The target is a putative XRE family transcriptional regulator from Lactococcus.

Target sequence: MTNETLPLKKHRLLHDLTQKQVAEKIGVSKEAVSNWERGLTFPTPPNIDKLCELYDTNYTLINFYPNIPFNGISKHLTT

Starting binder sequence: SEEEFKKVERTAKLIIKQAKNLMKELKKGVDDDLVKEGMRQANVLIKSIEEAIKEGDKESAEFYIMMLRFLVKELEEAKKIAEAQQQ

Modelled complex:
């Protein structure tokens, strides 16, 4: 998490897609997409591959911890 | 192979134990919303690892272990900072 990354929601919005559209393109439920974006579950690697293909990105540019800033937990404590 | 999967199982047990012990200590000494969120995410990852192991899904388990290692490192650093601030 030392690299700048974007949450899944941001990647989706940059492509002007709804959660339902992503779900249909990936082959999962809309609820699965919503849960991933909220940090309640994590996508499996095959679904990550499909998301990367859909969003034209790679997994190192995705922040899977949407409620934690990209610069981490520890830096927060020192400021 | 079966040998590789058994190594993943052993690795999973070690990192999960490390994470749980760390979180027990953090709950006693740290009252910070981001630390609490980090612990919540660690618990989600632990559940995901355990499910991947049960399903025989080596690739998912390896990925979730990697994610948990990264989060544990952040939480260990947070623990050190909190301890230093109490002295």
């Amino acid at each position: 998490m030392t690299n700048e990354t974007l949450p899944l929601k941001k990647h989706r919005l940059l492509h002007d897609l709804t959660q339902k559209q992503v779900a249909e393109k990936i082959g999962v439920s809309k609820e699965a997409v919503s849960n991933w974006e909220r940090g309640l579950t994590f996508p499996t690697p095959p679904n990550i591959d499909k998301l990367c293909e859909l969003y034209d990105t790679n997994y190192t540019l995705i922040n899977f911890y949407p409620n934690i800033p990209f610069n981490g937990i520890s830096k927060h404590l020192t400021t | 192979s079966e040998e590789e999967f058994k190594k993943v199982e052993r690795t999973a047990k070690l990192i999960i134990k490390q994470a749980k012990n760390l979180m027990k200590e953090l709950k006693k000494g740290v009252d910070d919303d981001l630390v609490k969120e980090g612990m919540r995410q660690a618990n989600v990852l632990i559940k995901s690892i355990e499910e991947a192991i049960k399903e025989g899904d080596k690739e998912s388990a390896e990925f979730y272990i990697m994610m948990l290692r990264f989060l544990v490192k952040e939480l260990e650093e947070a623990k050190k900072i909190a301890e230093a601030q109490q002295q």

All structures and binding outcomes here are predicted by computation, and none has been measured in an experiment.

How does the variant Val35Tyr, in the binder's second helix, compare with the starting design?

Result: It comes out behind in the prediction. Valine only grazes target Ile73 and Leu77, and tyrosine finds no lasting partner. Nearby, binder Asp32 loses hold of target His76 and Leu77, suggesting that the large ring disturbs this edge of the interface. The starting design remains the parent sequence.

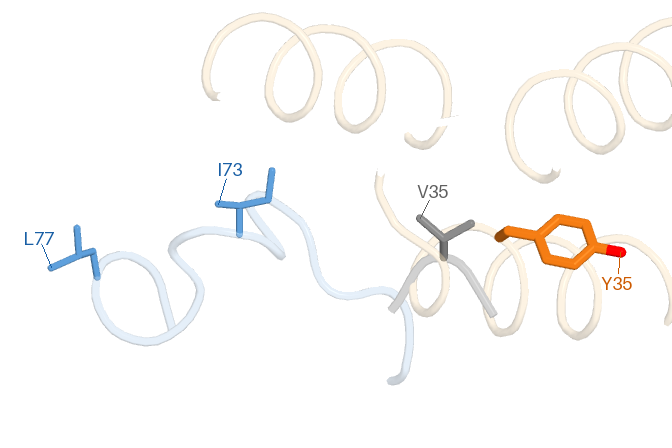
Val35Tyr beside target Ile73 and Leu77, with the old side chain in gray, the new one in orange and target residues in blue. In every panel, a dashed line is a polar contact in that particular model; the text counts only contacts that most of the models share.

What happens with Ser60His, in the binder's third helix?

Result: The swap brings a large predicted loss. Serine sits lightly against target Thr44 and Pro45, whereas with histidine the model cannot place the binder reliably. There may be too little room for a ring.

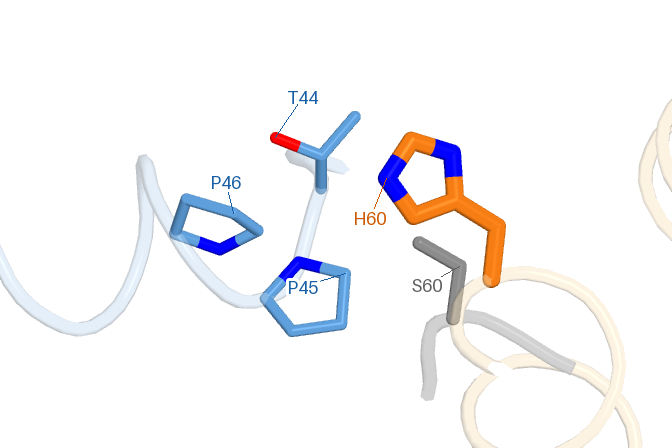
Ser60His with target Thr44, Pro45 and Pro46.

What does adding a hydroxyl through Phe63Tyr do in the third helix?

Result: Predicted binding is about level, and the parent sequence stays. Either ring rests against target Pro45 and Ile48, and the hydroxyl finds no hydrogen-bonding partner on the target.

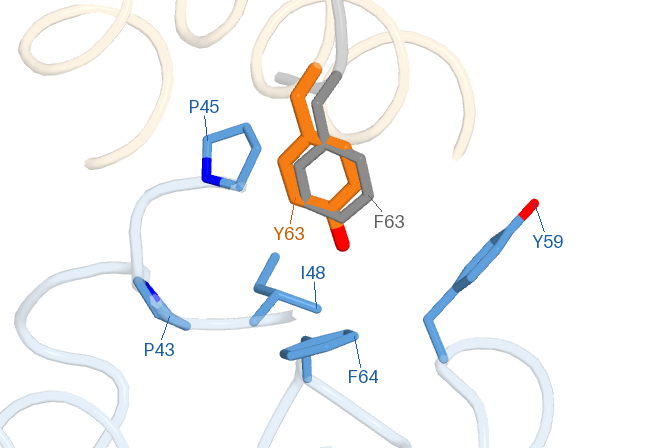
Phe63Tyr with target Pro45, Ile48 and Tyr59.

And if that ring is removed, in Phe63Leu?

Result: The prediction hardly moves, so phenylalanine stays. Leucine still meets target Pro45, though it no longer reaches Ile48. A nonpolar surface against the proline seems to be enough.

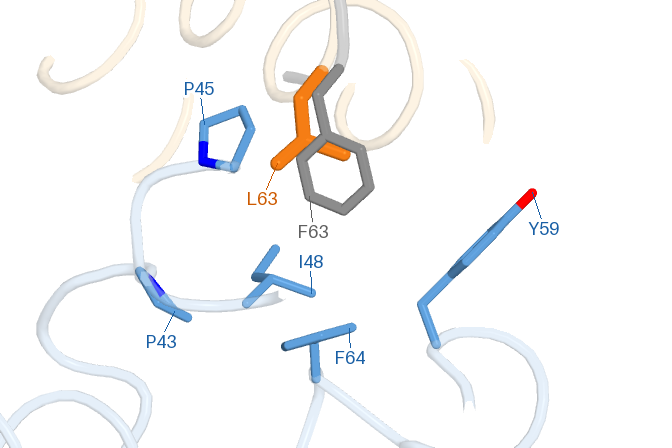
Phe63Leu with target Pro45, Ile48 and Tyr59.

How does Gln41Met, in the second helix, fare?

Result: This variant comes out ahead in the prediction and becomes the parent sequence. Glutamine hydrogen-bonds to the backbone of target Gly39 and touches Tyr65. Methionine gives up that bond but lies against Gly39, Phe42 and Tyr65, while binder Arg40 takes over bonding to the Gly39 backbone. A flexible, nonpolar chain probably suits these aromatic neighbors better than an amide.

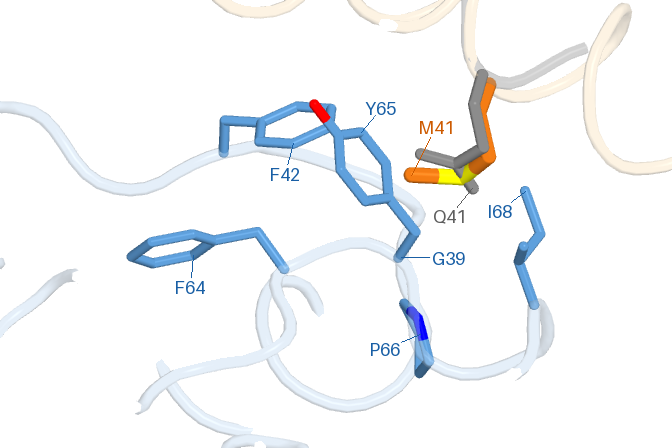
Gln41Met with target Gly39, Phe42 and Tyr65.

Next door, what is the effect of Arg40Lys?

Result: The variant is less likely to bind, by the model. Lysine keeps the positive charge, but it loses arginine's hydrogen bond to the backbone of target Gly39 and settles on nothing else. Arginine's longer reach and broad, hydrogen-donating tip may be what this bond needs.

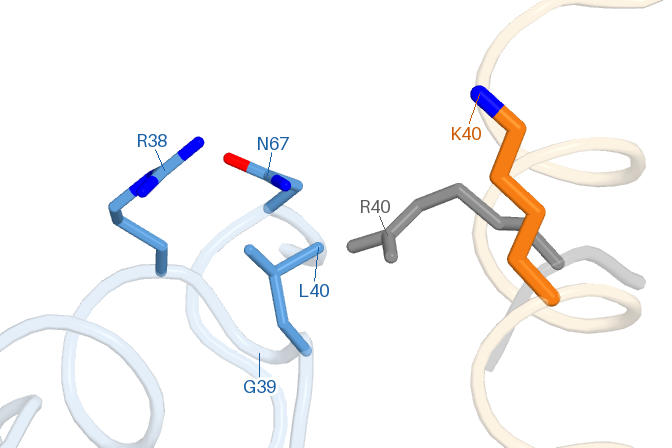
Arg40Lys with target Arg38, Gly39 and Leu40.

What comes of Glu37Leu, a turn earlier in the same helix?

Result: It falls far behind in the prediction. Leucine touches target Asn67 and Ile68, as glutamate does, but cannot hydrogen-bond to Asn67. The bond from binder Arg40 to target Gly39 also goes, so glutamate may support a small polar network.

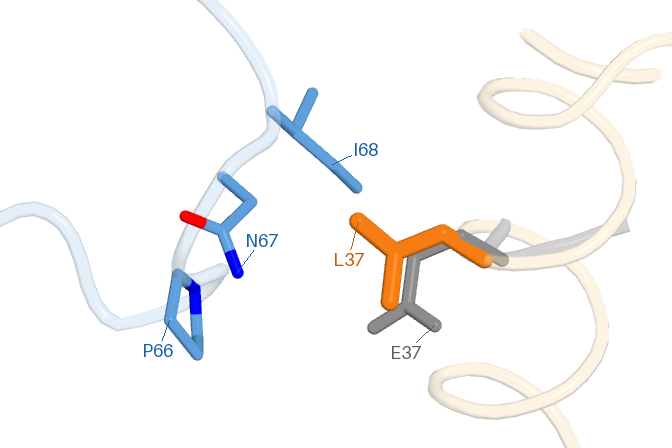
Glu37Leu with target Pro66, Asn67 and Ile68.

How does reversing a charge with Arg40Glu turn out?

Result: The predicted loss is large. Glutamate cannot donate arginine's hydrogen bond to target Gly39, and binder Phe70 and Leu71 lose contact with target Tyr65. It fares worse than lysine, hinting that positive charge has some value here too.

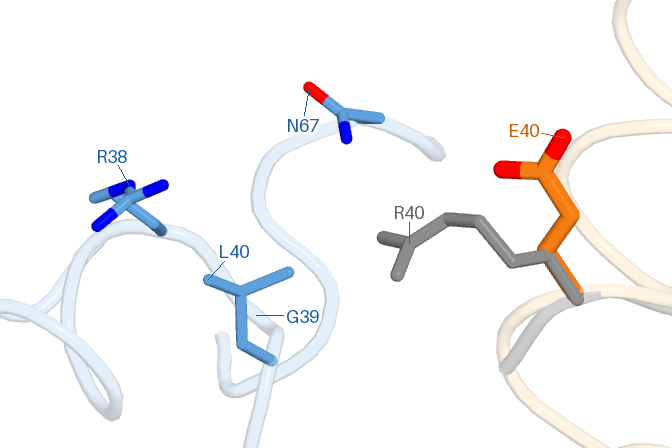
Arg40Glu with target Arg38, Gly39 and Leu40.

What about a polar side chain at binder position 35, in Val35Gln?

Result: This is a predicted loss. Glutamine drops valine's faint contact with target Ile73 and Leu77, and binder Asp32 again parts from target His76 and Leu77. Since tyrosine does the same, a compact residue may best preserve the local fit.

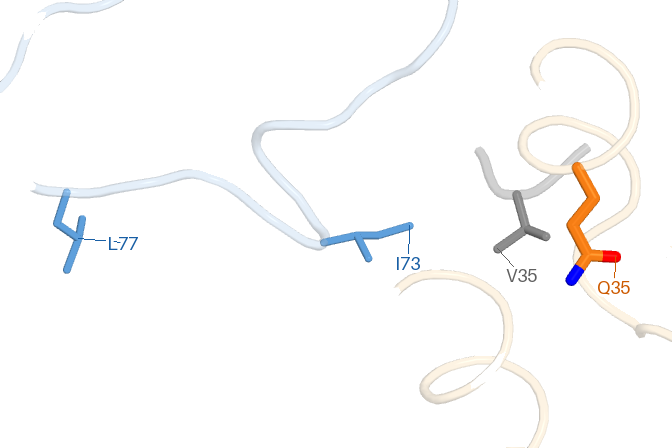
Val35Gln with target Ile73 and Leu77.

Where does Glu74Ile, in the third helix, leave the design?

Result: It ends up behind the parent sequence in the prediction. Isoleucine still leans on target Ile73 but cannot make glutamate's hydrogen bonds to the backbone of Ile73 and Ser74. The exposed backbone of this loop appears to favor a polar partner.

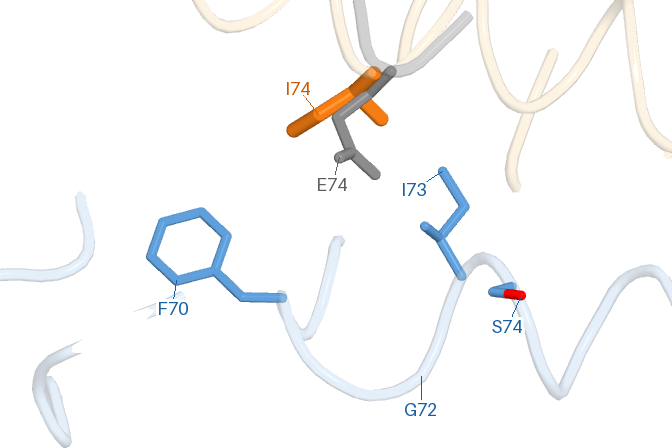
Glu74Ile with target Phe70, Ile73 and Ser74.

How does the flexible side chain of Glu37Met perform in the second helix?

Result: By the model, this variant is much less likely to bind. Methionine touches target Asn67 without glutamate's hydrogen bond and loses Ile68. As with leucine, binder Arg40 lets go of target Gly39.

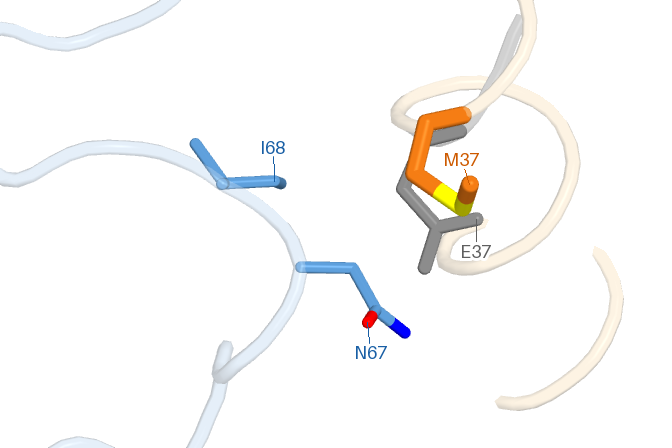
Glu37Met with target Asn67 and Ile68.

What follows from Met67Phe, in the middle of the third helix?

Result: The swap gives a large predicted gain and is carried into the parent sequence. Like methionine, phenylalanine nestles against target Phe42, Phe64 and Tyr65, with a backbone hydrogen bond to Tyr65. Since the partners are the same, they alone do not explain the gain, but a rigid ring plausibly fills this aromatic patch more snugly. Elsewhere, binder Val44 moves from target Phe42 to Leu40 and Thr41, and binder Met41 also leaves Phe42.

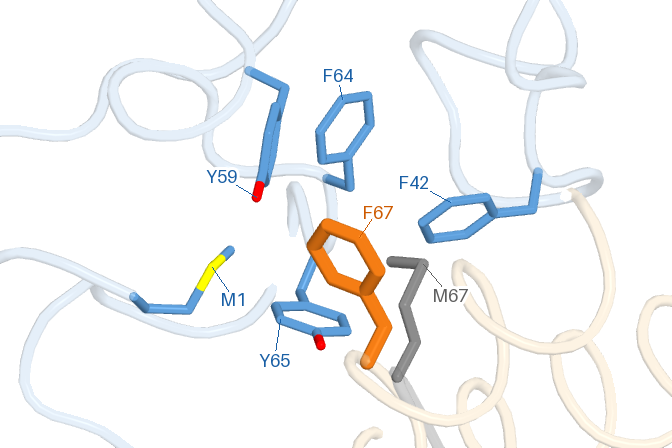
Met67Phe with target Phe42, Tyr59, Phe64 and Tyr65.

How does Phe70Arg, a turn further along, compare?

Result: It comes out ahead in the prediction and becomes the new parent sequence. Phenylalanine touches target Met1 and Tyr65, while arginine has no persistent partner, so its own contacts do not explain the gain. The neighbors rearrange, perhaps favorably: binder Phe67 trades target Tyr65 for Tyr59, and binder Leu45 now meets Tyr65.

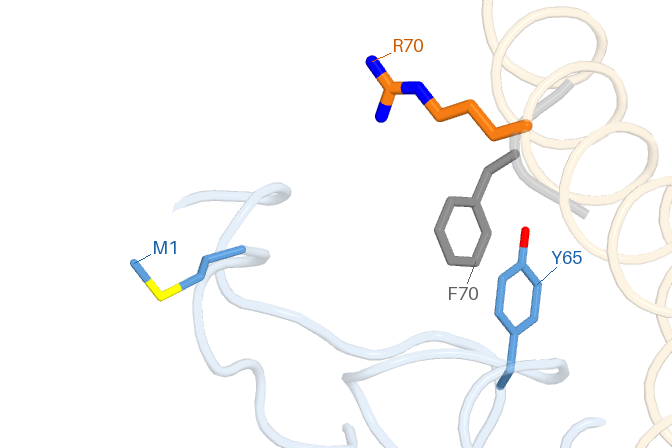
Phe70Arg with target Met1 and Tyr65.

What does shortening a side chain with Glu37Asp do?

Result: It produces a large predicted loss. Aspartate keeps the charge and still touches target Asn67, but glutamate's hydrogen bond to it and contact with Ile68 are gone. So is the bond from binder Arg40 to target Gly39. Reach seems to matter as well as chemistry.

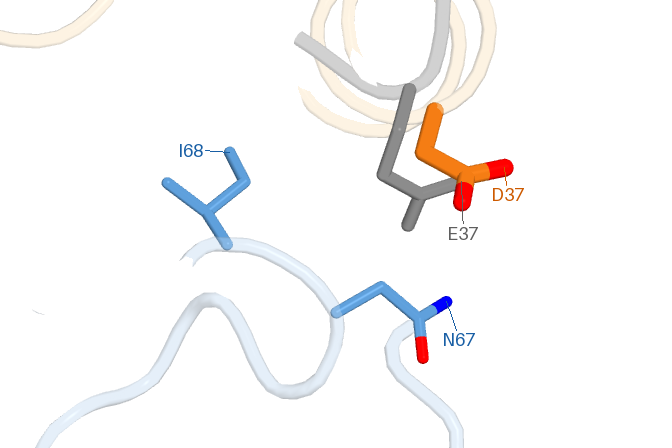
Glu37Asp with target Asn67 and Ile68.

How does the model judge Leu75Asn, in the third helix?

Result: The variant comes out far behind in the prediction. Leucine rests on target Ile73, whereas asparagine only brushes target Ile68 and Phe70. The binder shifts position, and the hydrogen bonds from its Asp32 to target His76 and its Glu37 to target Asn67 break. Leucine probably serves as a hydrophobic anchor.

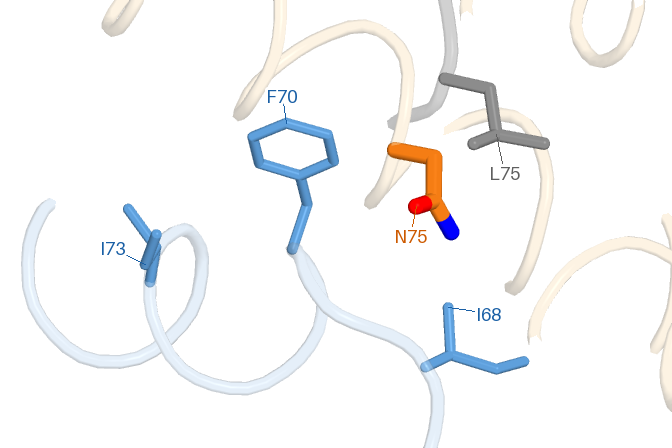
Leu75Asn with target Ile68, Phe70 and Ile73.

What happens when Ser60Ala removes a hydroxyl?

Result: Predicted binding is essentially unchanged, and serine is kept. Both residues sit against target Pro45. Together with the histidine variant, this suggests that small size matters more here than polarity.

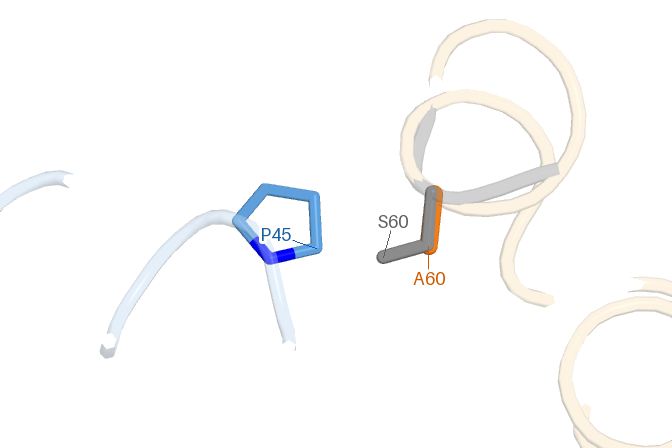
Ser60Ala with target Pro45.

How does an aromatic ring fare in the swap Glu37Phe?

Result: The model makes it far less likely to bind. Phenylalanine touches more of the target than glutamate, adding Tyr65 and Pro66 to Asn67 and Ile68. Yet the hydrogen bond to Asn67 disappears, along with the one from binder Arg40 to target Gly39. Broader contact apparently cannot make up for these polar links.

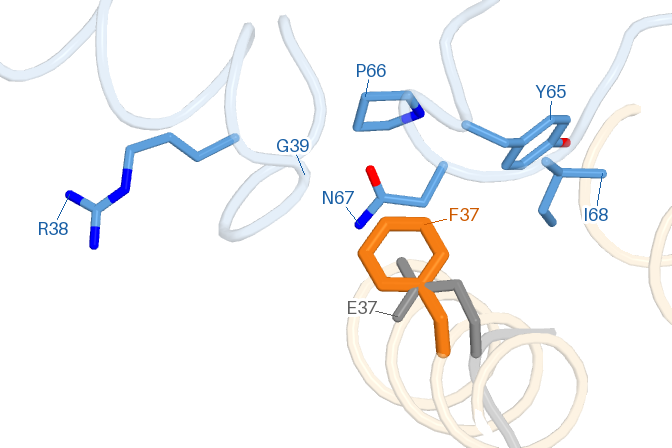
Glu37Phe with target Tyr65, Pro66, Asn67 and Ile68.

What is the outcome of Met41Glu, in the second helix?

Result: The swap is a predicted loss. Glutamate keeps methionine's contact with target Tyr65 but loses Gly39. Both glutamine and glutamate trail methionine here, which points to a preference for a nonpolar side chain.

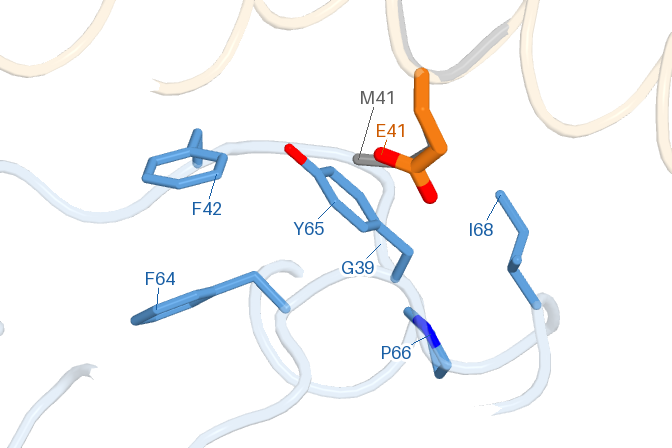
Met41Glu with target Gly39, Phe42 and Tyr65.

What does removing a side chain with Arg40Gly do?

Result: This variant lands far behind in the prediction. Arginine's hydrogen bond to target Gly39 vanishes, as it does with lysine and glutamate, and binder Leu45 and Leu71 lose target Tyr65. Glycine may also loosen the helix.

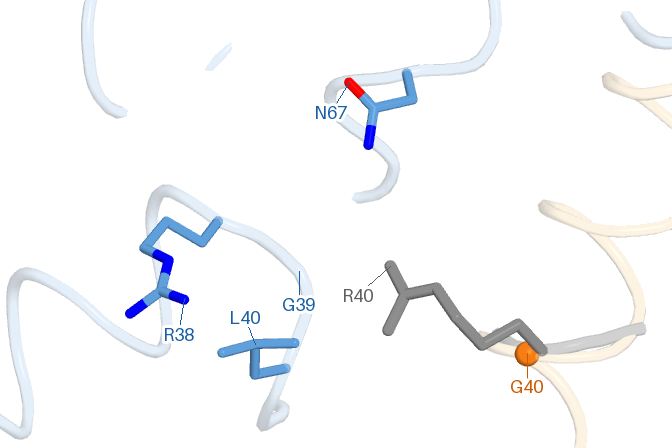
Arg40Gly with target Arg38, Gly39 and Leu40.

The best design overall carries Gln41Met/Met67Phe/Phe70Arg. It comes out far ahead of the starting design in the prediction, and its interface is modelled with confidence.

Final binder sequence: SEEEFKKVERTAKLIIKQAKNLMKELKKGVDDDLVKEGMRMANVLIKSIEEAIKEGDKESAEFYIMFLRRLVKELEEAKKIAEAQQQ

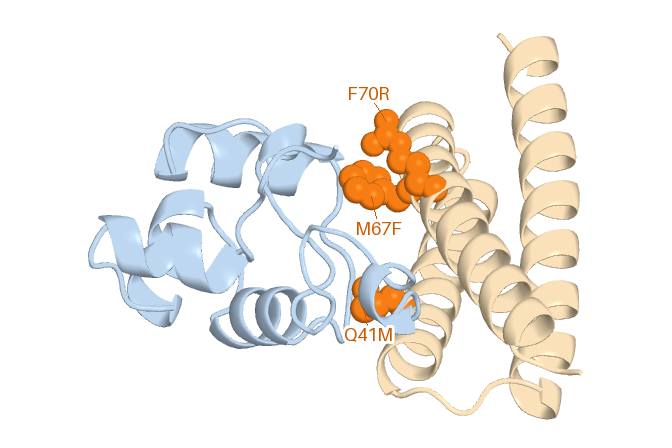
The whole final complex, with the target in pale blue, the binder in pale orange and the side chains that differ from the start as orange spheres.

The predictions favor a binder that covers the target's aromatic patch of Phe42, Tyr59, Phe64 and Tyr65 with nonpolar side chains, notably phenylalanine at binder position 67 and methionine at 41. They also favor leucine at binder position 75 against target Ile73. Facing target Pro45, binder position 63 accepts phenylalanine, tyrosine or leucine, while position 60 does best kept small. At binder position 70, arginine is preferred to phenylalanine despite having no lasting contact of its own.

Around this core, the model favors precise hydrogen bonds: binder Glu37 to target Asn67, binder Arg40 to the backbone of target Gly39, and binder Glu74 to the backbone of target Ile73. It disfavors replacing these residues, even with the same charge at 37 or 40. Other choices to avoid, by these predictions, are bulky side chains at binder positions 35 and 60 and polar ones at 41 and 75.